Student: The target is a bacterial hemerythrin-like domain-containing protein: MVQQEQKGAEEGLHPLLQEFVDEHQVALEKIKQFEEVVQAARSKGMDEERASLINDFFQFFGDYVLAHNEREERTVFPTLQEKLLEREEFQEGGEKRTAVELLQSDHIKGLQLAAVSFNLFGLGLRLPDPTSRLLTIDLASEQALELTELLKLHFTREGDIVFPMAQEYISQHEFDAIHAREEMP

The starting minibinder is: MSAKKLTEEDKDRLLDEILEIIIRNNERGGSQADTLEEIARAIFRTAGIDPNLPWVRRFFRALR

Predicted starting complex, target first:
Amino acid sequence: MVQQEQKGAEEGLHPLLQEFVDEHQVALEKIKQFEEVVQAARSKGMDEERASLINDFFQFFGDYVLAHNEREERTVFPTLQEKLLEREEFQEGGEKRTAVELLQSDHIKGLQLAAVSFNLFGLGLRLPDPTSRLLTIDLASEQALELTELLKLHFTREGDIVFPMAQEYISQHEFDAIHAREEMP
Amino acid sequence: MSAKKLTEEDKDRLLDEILEIIIRNNERGGSQADTLEEIARAIFRTAGIDPNLPWVRRFFRALR
């Protein structure tokens, strides 16, 4: 009678899109850990362990998150952008922009927030005077938490809205062509 | 001696300046030490720290 309850998730996103969703989950685990460390640094101060964990997150961001973003920008984003322009599908707001263009803006802003936060943490750990150190670490922490909020909203928008849209607008043949190009060096 | 308070506008302006420093040094091939020194000067100015103090000079030398 009730086969509907347990047929899997909607037969799934295309494997390429599913890889991106899986990568979001990896990043979200790291983001949660990072937020906890930043909040502890703010309330209890910096120590060697917290500094190491903060550095580990920025290493992960550079190695994993930026690569994830670049892969989206060279694979699914160009094809989806073409589909959105053909359909004249623009987001509401003051500027006439597609959903892809908004996601690309998130990628840029995320890089900027990460660059500022990373440099400020690095500087703050080396400052000897309490006034400049406190100001620097506070600014670094604010930028870091703004970065994590941006990333969480960005991943939600991709998973809930943009990837379903890509699944609907991009044909299986077009996805296979994207996959074939990616396998080439 | 009054507590030092930064308005949100002051923080935003400082953060914008810091981002500009990072971008400019990345574009012209500036060293990490150059980037950190310029950021530190912006922080010191905002915090009211005289950049000519002996410990500040020692700090800049140590960055390099």

Tutor: All structures and effects on binding here are computed predictions, not measurements.

Student: What would you expect the binder replacement L19W to do to binding?

Tutor: Probably weaken it. L19, in the binder's first helix, rests against target Q112 and V116. Tryptophan also reaches K109 and L113 and hydrogen-bonds to Q143, but binder K11 loses its salt bridge to target E142. The bulky ring may unsettle the helix.

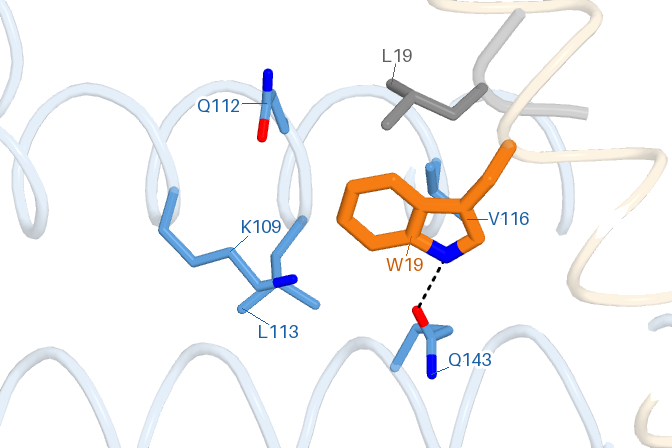
L19W near target K109, Q112, L113, V116 and Q143, with the old side chain gray, the new orange and target residues blue. These views use one predicted model apiece and draw its polar contacts as dashes; some don't hold up in repeat predictions, and the text doesn't count them.

Student: Does K11I enhance predicted binding?

Tutor: No, it greatly reduces predicted binding. Isoleucine keeps the first helix touching target L139, but cannot replace lysine's salt bridges to D138 and E142. That acidic patch seems to favor a positive charge.

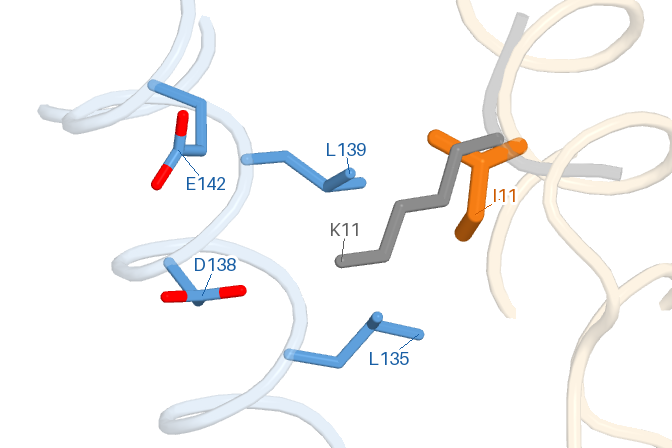
K11I beside target D138, L139 and E142.

Student: Is the I43N variant predicted to bind more weakly than the incumbent, or more strongly?

Tutor: Far more weakly, by prediction. In the second helix, a contact with target S132 gives way to a hydrogen bond with T136, and binder L6 and F44 lose contacts. A polar amide probably suits the surrounding target leucines poorly.

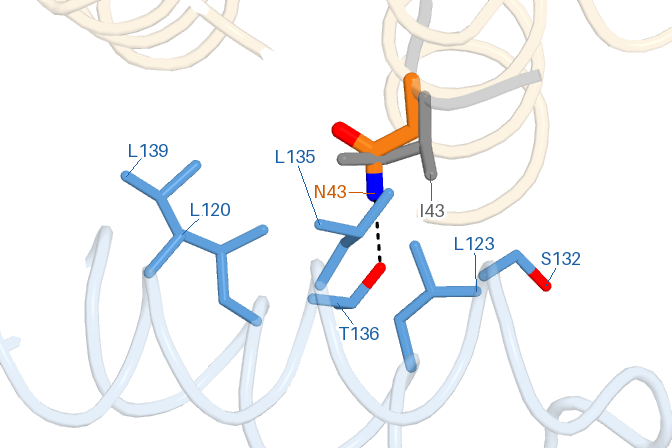
I43N with target L123, S132, L135 and T136.

Student: Does L19M hurt or help?

Tutor: It is predicted to hurt. Methionine touches the same target residues, Q112 and V116, so contacts don't explain it. Since tryptophan also loses, leucine's compact, branched shape may matter.

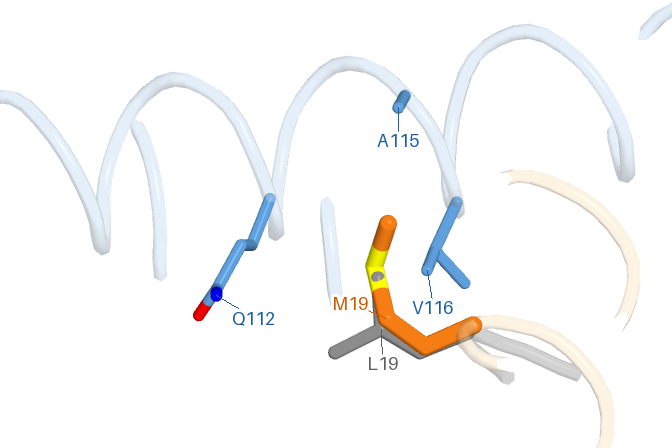
L19M beside target Q112, A115 and V116.

Student: How does F59Y fare against the incumbent?

Tutor: Far worse, by prediction. F59, in the third helix, lies against target L123, R126, L127 and P128, while tyrosine retains only L127 and P128. Its hydroxyl may be hard to accommodate in this largely nonpolar site.

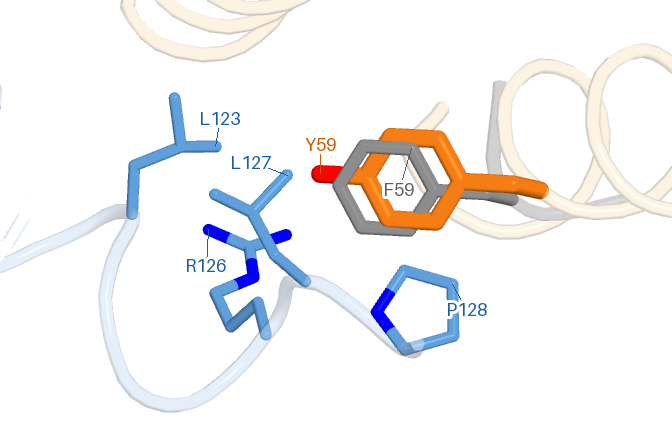
F59Y with target L123, R126, L127 and P128.

Student: What would you expect from L14I, I18K and I22M together?

Tutor: Much weaker predicted binding. In the incumbent, L14 meets target L139, I18 meets L120, and I22 meets A115, V116 and N119. The variant cannot be placed reliably on the target. Burying lysine could be costly, but no replacement is isolated.

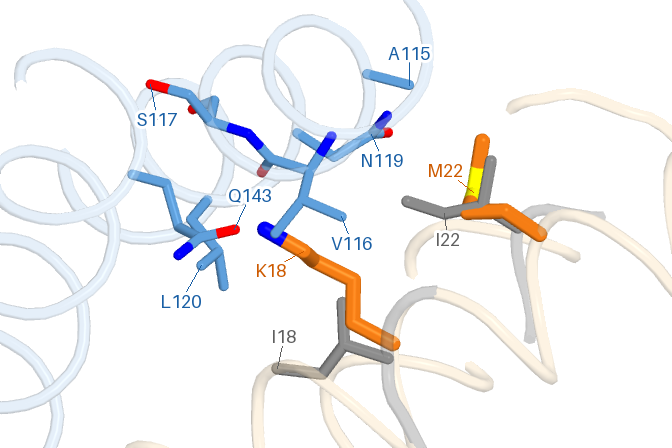
I18K and I22M laid onto the earlier design's pose, near target V116, N119 and L120.

Student: Does V56A enhance predicted binding?

Tutor: Yes, it enhances predicted binding, and this variant becomes the incumbent. Neither side chain at this third-helix position consistently touches the target, but binder I49 gains contact with target S132. Perhaps the smaller alanine lets the binder settle differently.

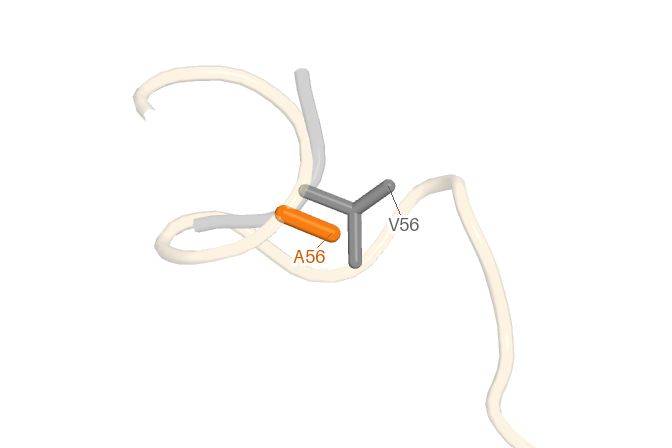
V56A, with no target residue close enough to draw.

Student: Would I18L be expected to bind more weakly or more strongly?

Tutor: Much more weakly, the prediction says. I18 now touches target V116 and L120, and leucine keeps only L120. Binder K11 also loses target D138, and L14 loses L139. Both side chains are equally large and nonpolar, so isoleucine's branch near the backbone may be what fits.

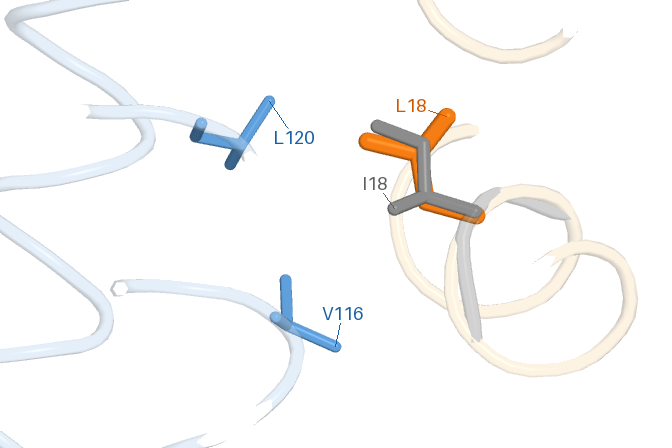
I18L beside target V116 and L120.

Student: Does combining A40G, I43Q and A47K hurt or help?

Tutor: It hurts badly in the prediction, leaving no dependable binding arrangement. In the incumbent, these second-helix residues meet target L123, T136 and, marginally, L135, respectively. Glycine can loosen a helix and the others add polarity, but their effects cannot be separated.

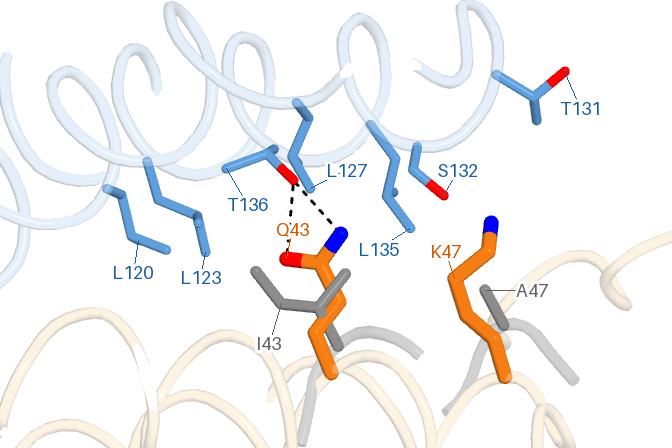
I43Q and A47K near target L123, S132, L135 and T136.

Student: How does the variant with I43M, F44L and F59A compare?

Tutor: Its predicted binding is far worse, with the placement uncertain. In the incumbent, binder I43 touches target T136, F44 touches L127 and S132, and F59 covers L123 and R126 through P128. Removing both aromatic rings plausibly hollows out the interface, though methionine could contribute too.

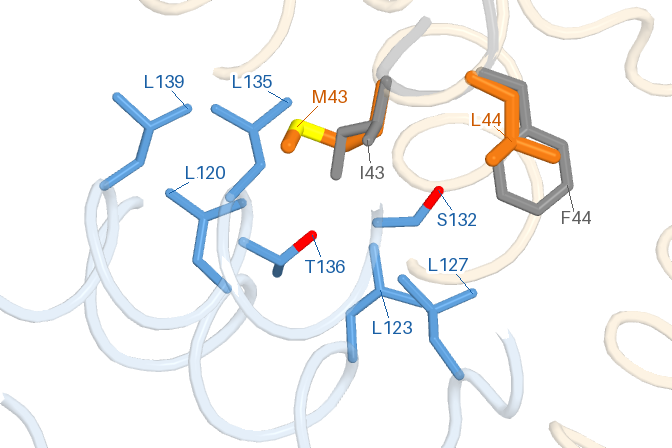
I43M and F44L among target L123, L127, S132 and T136.

Student: What would you expect L15Q to do to binding?

Tutor: Probably weaken it. This first-helix leucine touches target L139 and Q143. Glutamine hydrogen-bonds to Q143 but gives up L139, as does binder L14. The new bond apparently cannot repay the lost nonpolar packing.

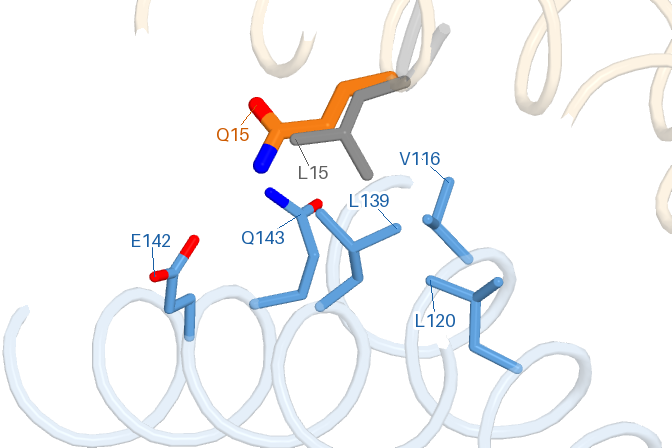
L15Q near target L139 and Q143.

Student: Do M1S, I18V and G48E together enhance predicted binding?

Tutor: Yes, the prediction improves, and all three join V56A in the incumbent. At the binder's N-terminus, serine hydrogen-bonds to target D129, where methionine has no lasting contact. V18 keeps target V116 and L120, while loop position 48 has no stable partner before or after. The gain comes despite lost contacts with target D138 and L139, and no single replacement can be credited.

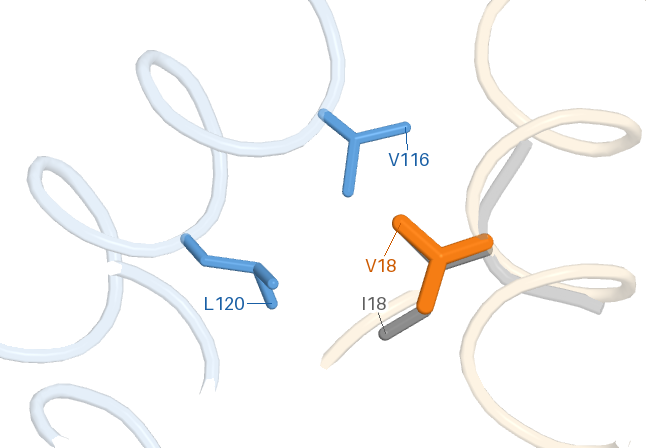
I18V beside target V116 and L120.

Student: Is I22Q predicted to bind more weakly than that incumbent, or more strongly?

Tutor: More weakly, as modelled. Glutamine keeps target A115 and V116 and trades packing against N119 for a hydrogen bond. Some contacts appear elsewhere, but binder S1, V18 and F59 each lose ground. Nonpolar isoleucine may seat the first helix better.

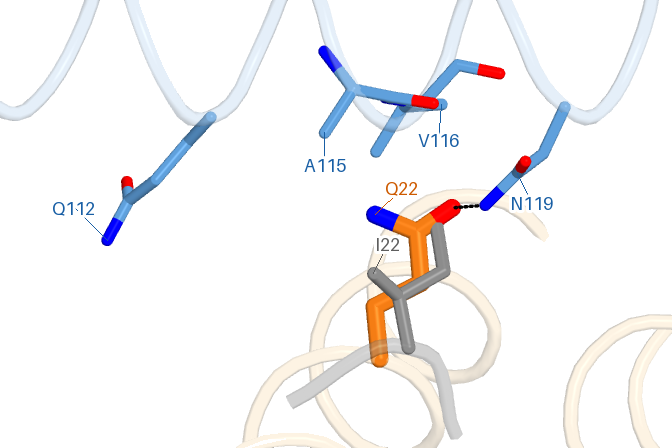
I22Q with target A115, V116 and N119.

Student: Does Q32Y hurt or help?

Tutor: It is predicted to help, and is carried forward. Q32, in the second helix, has no persistent target contact in the incumbent. Tyrosine grazes target F118, N119, G122 and R126. Its ring may cover the interface's edge, though such light contact is a thin explanation.

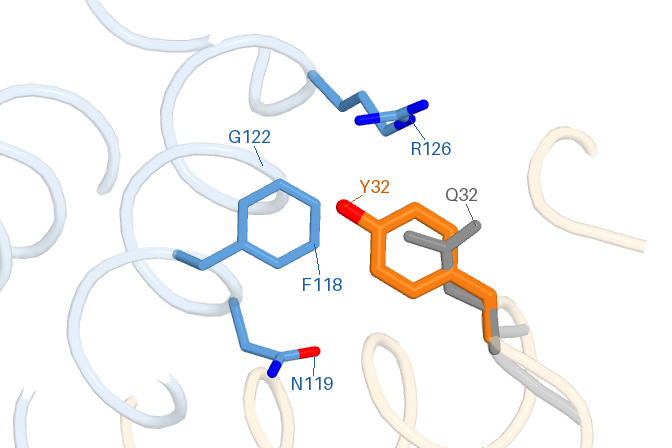
Q32Y near target F118, N119, G122 and R126.

Student: How does the combination of V18K, A40G and L63Q fare?

Tutor: Far worse, with no convincing predicted placement. In the incumbent, V18 meets target V116 and L120, A40 meets L123, and L63, near the binder's end, brushes R126. Lysine at 18 and glycine at 40 each appear in earlier losing combinations, so both are suspect, but neither is isolated.

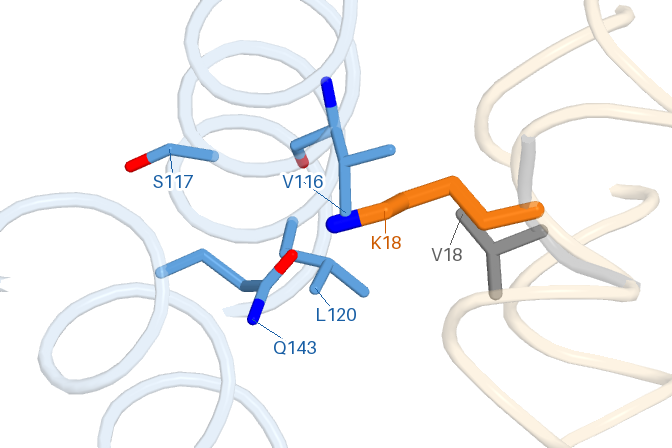
V18K laid onto the earlier design's pose, near target V116 and L120.

Student: What would you expect I43T to do?

Tutor: Weaken predicted binding. Isoleucine sits against target T136, whereas threonine only skims L123, L135 and T136. It keeps the branching but is smaller and more polar. As with asparagine, the loss suggests a need for nonpolar bulk.

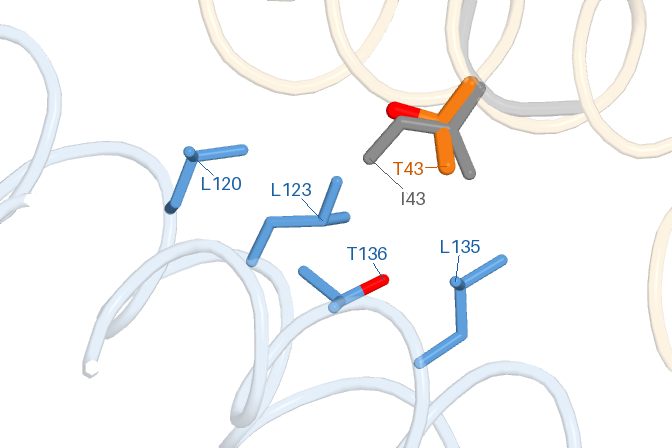
I43T among target L123, L135 and T136.

Student: Does L6F enhance predicted binding?

Tutor: No, it reduces predicted binding. In the binder's opening loop, phenylalanine keeps target L135 and adds T131. However, binder S1 loses its hydrogen bonds to target D129 and T131, and binder E8 nears the like-charged target E142. The ring may displace the loop, outweighing K11's regained salt bridge to target D138.

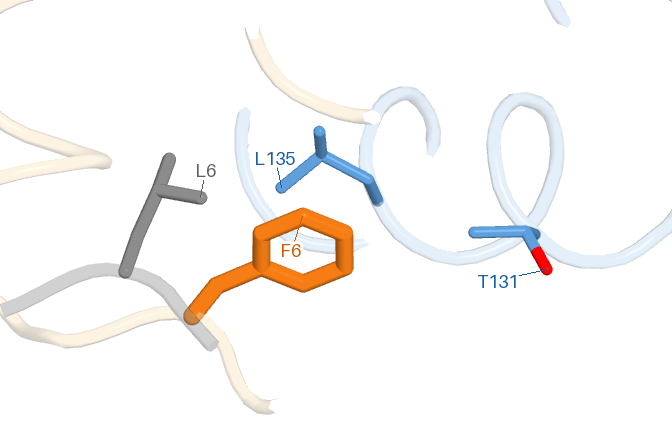
L6F beside target T131 and L135.

Student: Which design is best overall, and what does this target want?

Tutor: The best carries M1S, I18V, Q32Y, G48E and V56A. It is predicted to bind far better than the start, with a confidently modelled interface: SSAKKLTEEDKDRLLDEVLEIIIRNNERGGSYADTLEEIARAIFRTAEIDPNLPWARRFFRALR

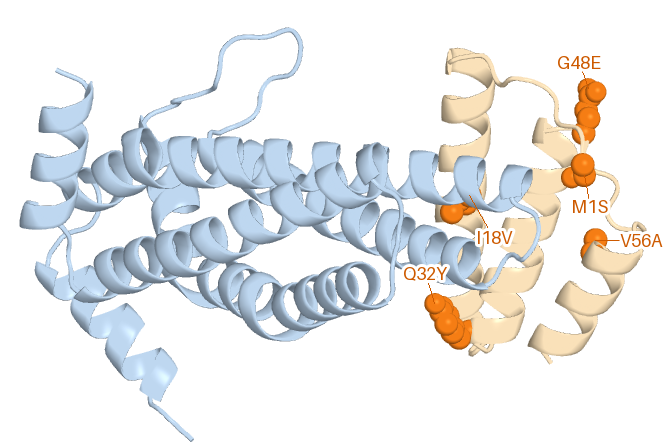
The final complex, with the target pale blue, the binder pale orange and side chains that differ from the start as orange spheres.

Tutor: The predictions favor closely fitted nonpolar side chains at the center. On the binder's first helix, that means leucine at 15 and 19, isoleucine at 22, and valine or isoleucine at 18, facing the target surface around V116, L120 and Q143. They also favor isoleucine at 43 against target T136, and phenylalanine at 59 against L123 and R126 through P128.

Around the edge, they favor lysine at 11 by target E142, leucine at 6 on target L135, and tyrosine at 32, along with a small alanine at 56, away from direct contact. Serine at 1 hydrogen-bonds to target D129, though its own contribution is unresolved.

They disfavor extra bulk at binder positions 6 and 19, leucine at 18, tyrosine at 59 and losing the charge at 11. They also disfavor trading nonpolar packing for hydrogen bonds, which lowers predicted binding at 15, 22 and 43.